Editing a nanobody against FliA

The target is flagellar biosynthesis protein FliA from Eubacteriales: MLPVWLLLMLNGLFVSLRLTGGEGSFPRPLKAEEERACLEAMAAGDPEARDRLIEHNLRLVAHIVKKYYTPNGDQDDLISIGTIGLIKGITTFKSDKQVRLATYASRCIENAILSQQTFYLSMWLIAPT

The starting nanobody, numbered sequentially along its chain, is: QVQLQESGGGLVQAGGSLRLSCAASGITVRKNVAAWYRQTPGKQRERIAIINGLGNTTYVDSVKGRFTISRDDAKNTMYLQMNSLIPEDTAVYYCNLANVFARPPLEFWGRGTQVTVSS

Predicted starting complex, target first:
Amino acid sequence: MLPVWLLLMLNGLFVSLRLTGGEGSFPRPLKAEEERACLEAMAAGDPEARDRLIEHNLRLVAHIVKKYYTPNGDQDDLISIGTIGLIKGITTFKSDKQVRLATYASRCIENAILSQQTFYLSMWLIAPT
Amino acid sequence: QVQLQESGGGLVQAGGSLRLSCAASGITVRKNVAAWYRQTPGKQRERIAIINGLGNTTYVDSVKGRFTISRDDAKNTMYLQMNSLIPEDTAVYYCNLANVFARPPLEFWGRGTQVTVSS
């Protein structure tokens, strides 16, 4: 189950995307030194560091899920799926792999969306027989 | 503007091989469900191969083991490698991209390419 603060942030993301059509009101990405410090603190077990990493990467979720928007699609579902992908990306990131967090998290966000695509494809293949 | 352009069709003898290509512009192949269909005169268009955004593939039994769908994300192009062709494979082959997040799913089609397999 998602924590309450994340549900509130997701509601804000939904409203921002619907009203403004963009992600401009979300916190800007962390600077490289700030990101490194948060990653170290998260590895040491600080849940506030994890939450800060999530909060400061919500623009990345919005950016990626917009590539899948359709006029009749469920945008809120895509945002929720993408946020789950972000959380997985942040919590599984290994800084010693010489890849930036944003690059790795982007892959995780998109993989979450594409896994949901597999579910919808299965429903579509069954329905139009 | 979305465009899908098939190429690589033609005449081939039974037992031979062909590789079909479908170049896309205005739409990203990896972000969509990509498929090959074929149609013979008097029959409905048949979906024969699918590749999803994760790279997972599915085939109908009549082509499994002989046909391979793939894509090259850098070229935004999908392919159908057809081996061990038989005369029953003679058809017009269509590429298809589908956005399954839309309701109903939003599909884009190529113009088709003729494949003819002679005995």

Every structure and binding outcome here is a computed prediction, not a measurement.

Does the A102Y/R103G candidate gain or lose affinity compared with the starting design? It is predicted to lose a great deal. In the binder's CDR3 loop, A102 rests against target T70, while R103 only grazes target N72 and Y120. Tyrosine may crowd this spot and glycine may loosen the loop, but the candidate cannot be placed reliably, so neither edit can be singled out. Both are dropped.

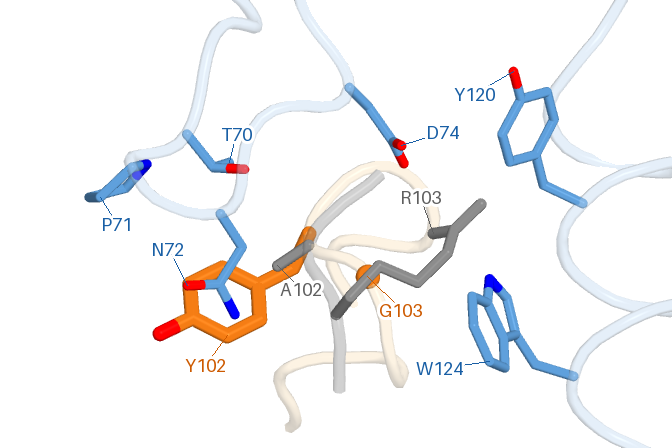
A102Y/R103G near target T70, N72 and Y120, with old side chains gray, new ones orange and target residues blue. Throughout, dashed lines are the polar contacts of just the one model drawn; the text counts only contacts that most of the models share.

Suppose G53I were present: would the nanobody become a poorer binder? Yes, a far poorer one is predicted. G53, in CDR2, hydrogen bonds through its backbone to target Q117. The variant has no dependable modeled position, but such a close backbone approach plausibly leaves little room for a branched side chain. Glycine stays.

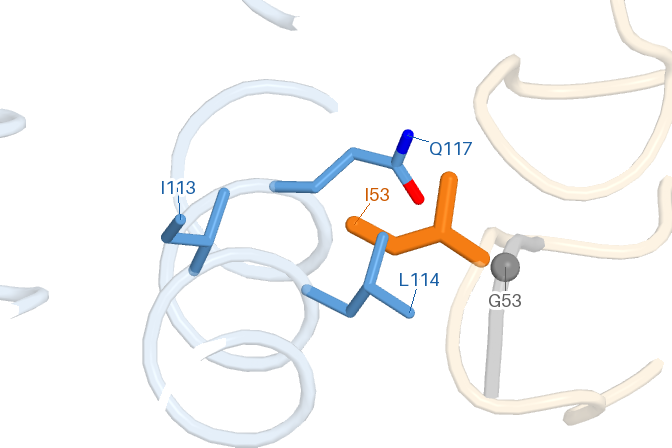
G53I laid onto the earlier design's pose, beside target I113, L114 and Q117.

What is the binding outcome of N96W/A102Q? A predicted improvement. Where alanine simply touches target T70, Q102 hydrogen bonds to it and to the backbone of target N72, lying against both. Glutamine's long, polar side chain seems well suited to this target loop. Also in CDR3, N96 has no lasting contact and W96 only brushes target L121, which binder V33 stops touching. The contacts point to Q102, though the edits are not separated. This becomes the best design so far.

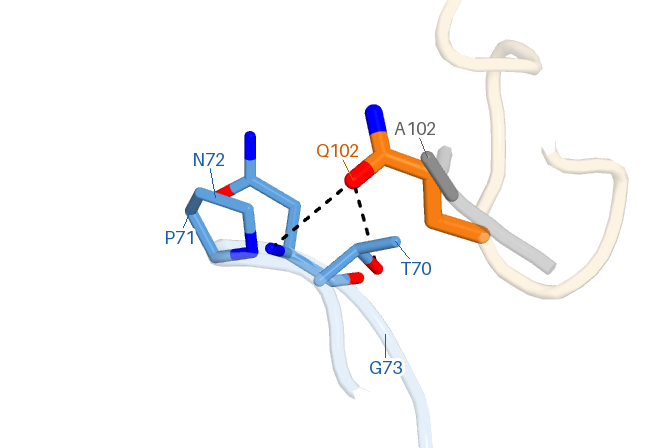
A102Q beside target T70, P71, N72 and G73.

Does L54F gain or lose affinity compared with the best design so far? It loses heavily in the prediction. L54, in CDR2, sits against N111, L114 and S115 on a target helix. A larger, rigid ring may not fit where leucine does, although there is no trustworthy pose to confirm that. Leucine is kept.

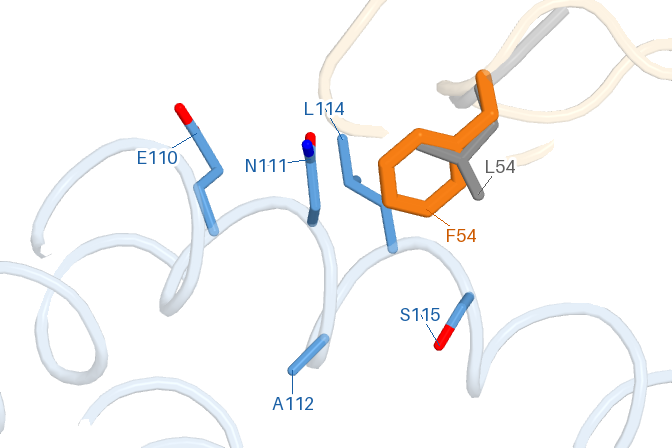
L54F laid onto the earlier design's pose, near target N111, L114 and S115.

Suppose N52S/Q102L were present: would binding be poorer? Yes, predicted binding is much poorer. N52, in CDR2, hydrogen bonds to target T118, which the shorter serine scarcely reaches. L102 leans on target Y69, but its hydrocarbon side chain cannot replace glutamine's hydrogen bonds to target T70 and N72. Either loss could matter, and a new salt bridge from binder R103 to target D74 does not make up the difference. Neither edit is kept.

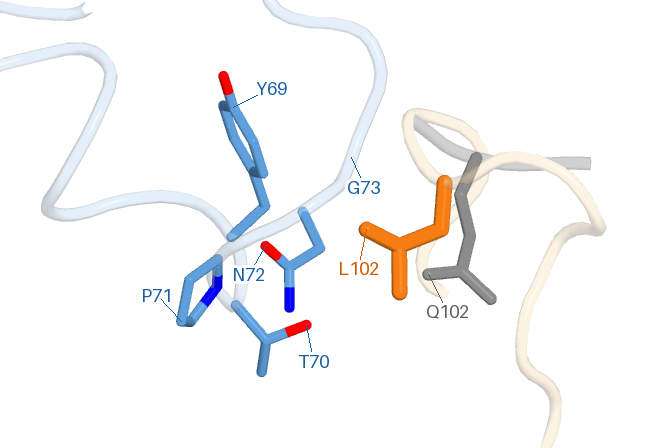
Q102L beside target Y69, T70 and N72.

What is the binding outcome of K31H/N32Q? A large predicted reduction. In CDR1, position 31 keeps its backbone hydrogen bond to target Q117 but trades contact with target Y68 for L114. Position 32 skims target Q117 before and after. The neighboring binder residue R30 loses its salt bridge to target E110, suggesting that the pair of edits unsettles the loop. The candidate is set aside.

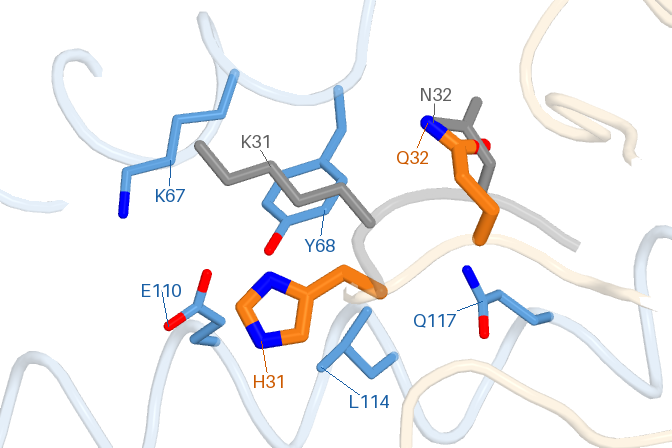
K31H/N32Q with target Y68, E110, L114 and Q117.

Does K31H alone gain or lose affinity? It gains predicted affinity. H31 retains lysine's contact with target Y68 and the backbone bond to target Q117, and adds contact with target K67, perhaps because a compact ring fits this surface well. Binder V33 regains target L121, while binder L54 slips off target S115. The R30 salt bridge survives, so the previous loss probably comes from N32Q, alone or in combination with histidine. K31H joins the best design so far.

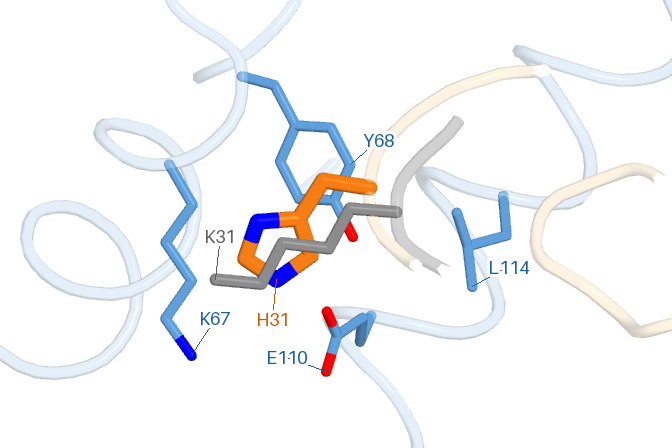
K31H with target K67, Y68, E110 and L114.

Suppose N99S/F101V were present: would this be a poorer binder? Yes, a much poorer one is expected. In CDR3, N99 hydrogen bonds to the backbone of target Y68 and touches target T70. F101 nestles among target Y68, L78, I113, Q116, Q117 and Y120. No reliable pose emerges, but valine would probably underfill that pocket, and serine may fall short of the backbone. Both edits are discarded.

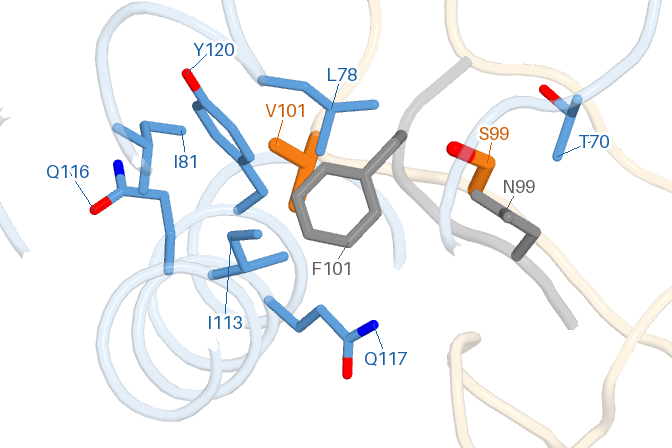
N99S/F101V with target T70, L78, I113, Q117 and Y120.

What does N99M do to binding? It brings a large predicted reduction. Methionine lacks asparagine's amide, loses the hydrogen bond to the target Y68 backbone and hardly meets target T70. Binder Q102 also loses its packing against target N72. Gains elsewhere, including a salt bridge from binder R103 to target D74, do not compensate. N99 appears to secure CDR3 against the target, and it stays.

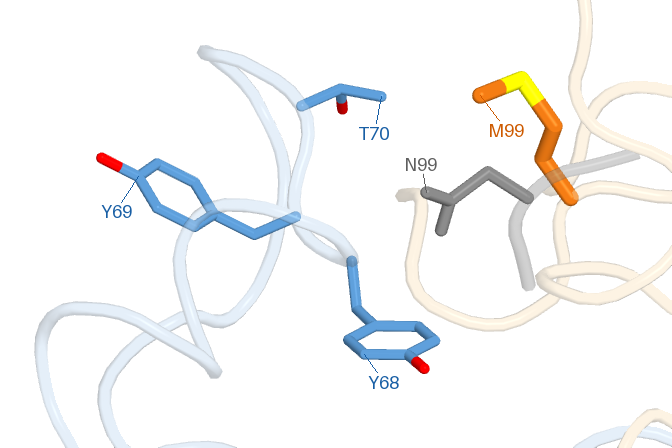
N99M beside target Y68, Y69 and T70.

Does N52D/Q102A gain or lose affinity? Neither; predicted affinity is about the same. Aspartate, similar in shape to asparagine, preserves the hydrogen bond to target T118. Alanine gives up glutamine's bonds and only skims target T70, N72 and G73. Meanwhile, binder A98 and V100 settle against target W124, and binder I50 against target L121, so gains and losses may cancel. The best design so far is unchanged.

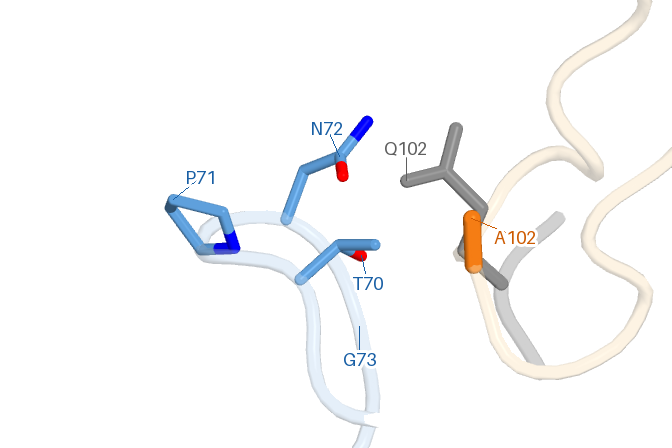
Q102A beside target T70, N72 and G73.

Suppose I50G/P105W were present: would binding suffer? Yes, severely, according to the prediction. I50, in CDR2, lightly touches target L121 and L125, and P105, in CDR3, lies against target W124. Glycine removes a hydrophobic side chain, while tryptophan replaces a small, loop-stiffening ring with a bulky one. Either could be harmful, and without a credible pose the cause remains open. Neither is carried forward.

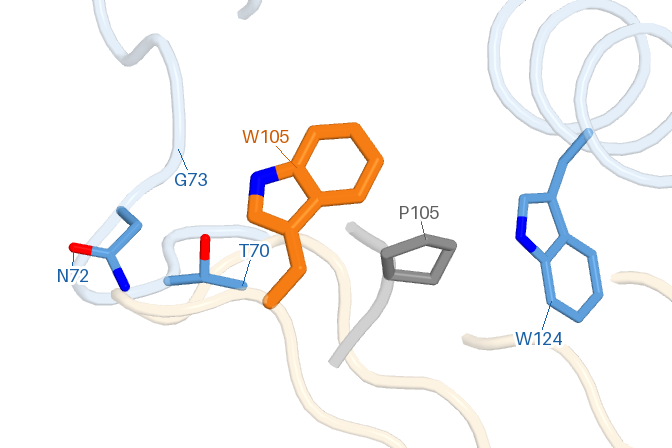
P105W laid onto the earlier design's pose, near target T70, N72 and W124.

What is the binding outcome of N52D/W96N? An improvement is predicted. D52 keeps the hydrogen bond to target T118, and position 96, now back to its starting asparagine, has no persistent target contact in either form. The visible gain lies elsewhere, as binder A98, V100 and E107 close against target W124. The effect may therefore be indirect, and neither edit can take sole credit. This becomes the best design so far, carrying H31, D52 and Q102.

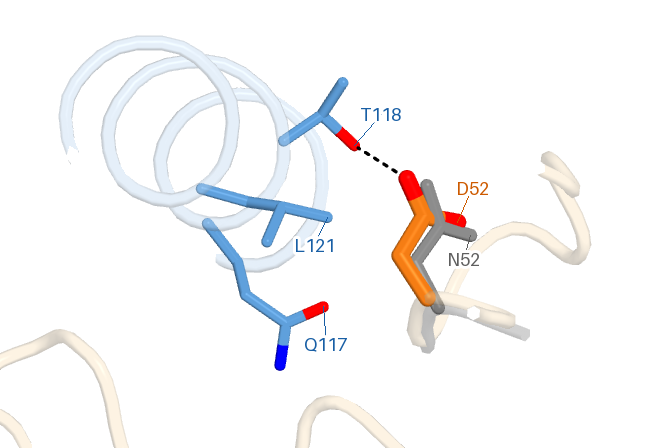
N52D beside target Q117, T118 and L121.

Does G53L/P105Y gain or lose affinity? It loses a great deal of predicted affinity. L53 touches target Y68, L114 and Q117 but lacks glycine's backbone bond to Q117. Y105 keeps proline's contact with target W124 and adds target A127. Binder R30 loses its salt bridge to target E110, and binder H31 its bond to target Q117. As with G53I, bulk at 53 may displace the nearby loops, though P105Y could contribute. Both edits are dropped.

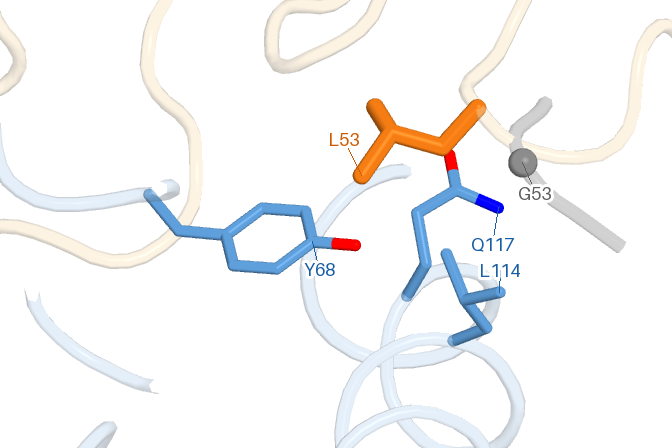
G53L among target Y68, L114 and Q117.

Suppose V33R/I50E were present: would the nanobody bind more poorly? Yes, the prediction is poorer. V33, in CDR1, contacts target Q117 and L121, whereas arginine lies against target L121 and W124. Glutamate at 50 retains little of isoleucine's contact with target L125. Both edits put charge beside a largely hydrophobic helix face, which probably suits the original residues better. V33 and I50 remain.

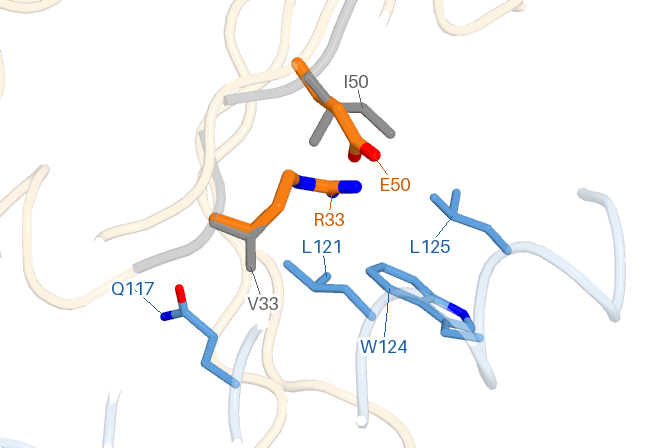
V33R/I50E with target Q117, L121, W124 and L125.

What is the binding outcome of H31F/F101Y? A predicted reduction. F31 makes the same contacts as histidine. Y101 stays in the pocket and adds a hydrogen bond to the backbone of target I113, but binder Q102 loses its bonds to target T70 and N72 and turns to the backbone of target D74. Accommodating the hydroxyl may shift CDR3, although H31F could share the blame. The candidate is not kept.

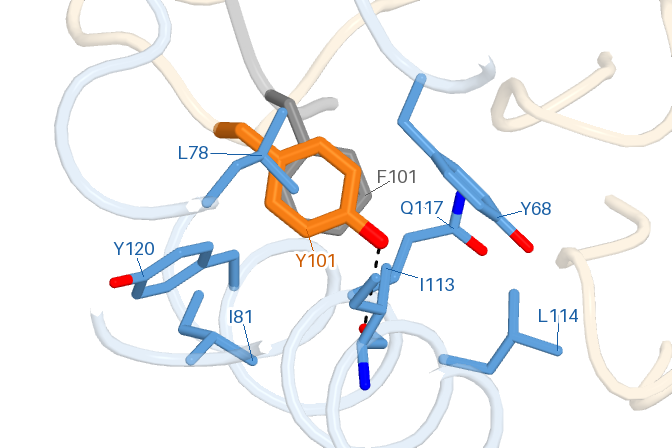
F101Y among target Y68, L78, I81, I113 and Y120.

Does H31F/Q102A gain or lose affinity? It is predicted to lose affinity. F31 again preserves the contacts with target K67, Y68 and Q117. A102 forfeits the hydrogen bonds to target T70 and N72, and binder L106 loses contact with target T70. A looser hold on this loop is plausible, but Q102A is tolerated in the earlier pairing with N52D, so losing histidine's polar ring may matter too. H31 and Q102 stay.

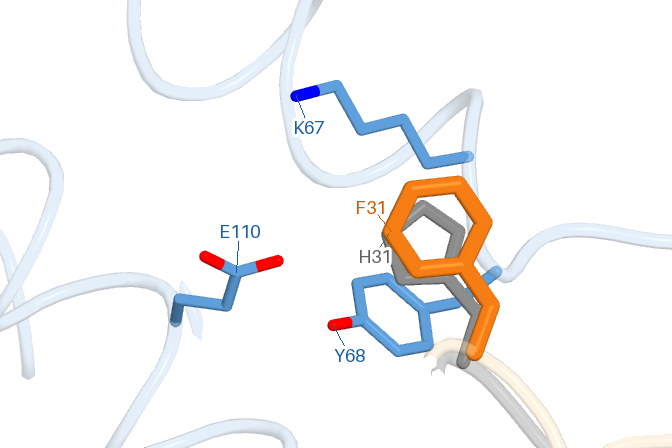
H31F beside target K67, Y68 and E110.

Suppose N32T/Q102S were present: would this be a poorer binder? Yes, a poorer one is predicted. T32, like asparagine, only brushes target Q117, so its contacts explain little. S102 touches target T70 but seems too short to reproduce glutamine's hydrogen bonds, and binder L106 again comes away from target T70. Neither edit is adopted.

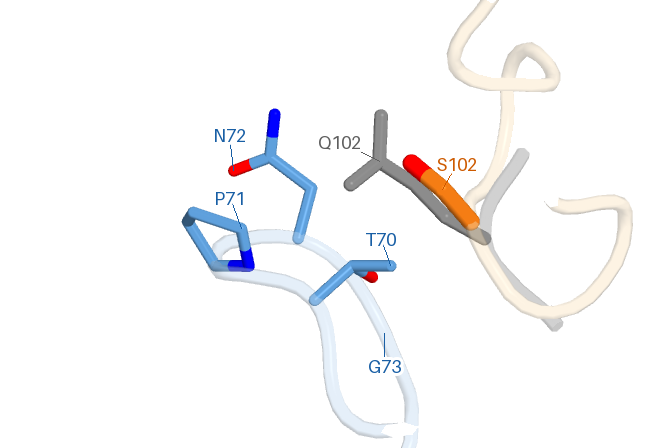
Q102S beside target T70, P71 and N72.

The best design overall is K31H/N52D/A102Q, which has a confidently modeled interface and is predicted to bind far better than the start: QVQLQESGGGLVQAGGSLRLSCAASGITVRHNVAAWYRQTPGKQRERIAIIDGLGNTTYVDSVKGRFTISRDDAKNTMYLQMNSLIPEDTAVYYCNLANVFQRPPLEFWGRGTQVTVSS

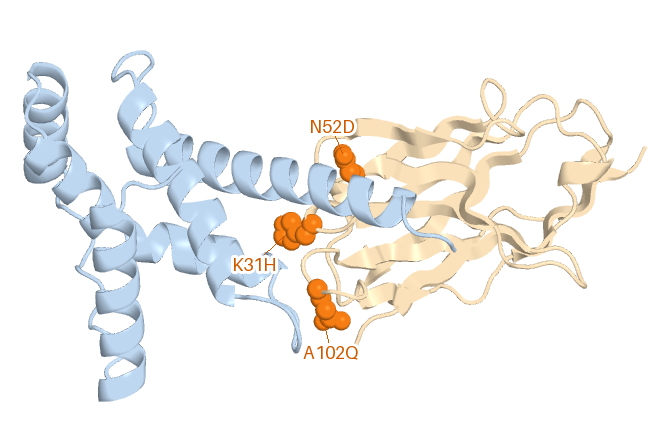
The whole final complex, with the target pale blue, the binder pale orange and the side chains changed by K31H/N52D/A102Q as orange spheres.

Against FliA, the predictions favor a binder with phenylalanine at 101, filling the pocket around target Y68, L78, I113 and Y120. Beside it they favor amide side chains, with N99 bonding to the target Y68 backbone and Q102 to target T70 and N72. In CDR1, they favor a positive R30 opposite target E110 and histidine at 31 against target K67 and Y68. In CDR2, they favor aspartate at 52 to reach target T118, glycine at 53 for a close approach to target Q117, and leucine at 54 against target L114. The hydrophobic face formed by target L121, W124 and L125 is best met by modest nonpolar side chains at binder 33, 50, 98, 100 and 105.

The predictions disfavor added bulk at binder 53 or 54 and methionine at 99. With less certainty, because those edits come in pairs, they also disfavor changing N32, shrinking 52 or 101, enlarging 105, and placing charge at 33 and 50. Extra packing is generally a poor trade when it costs the existing hydrogen bonds or the R30 salt bridge.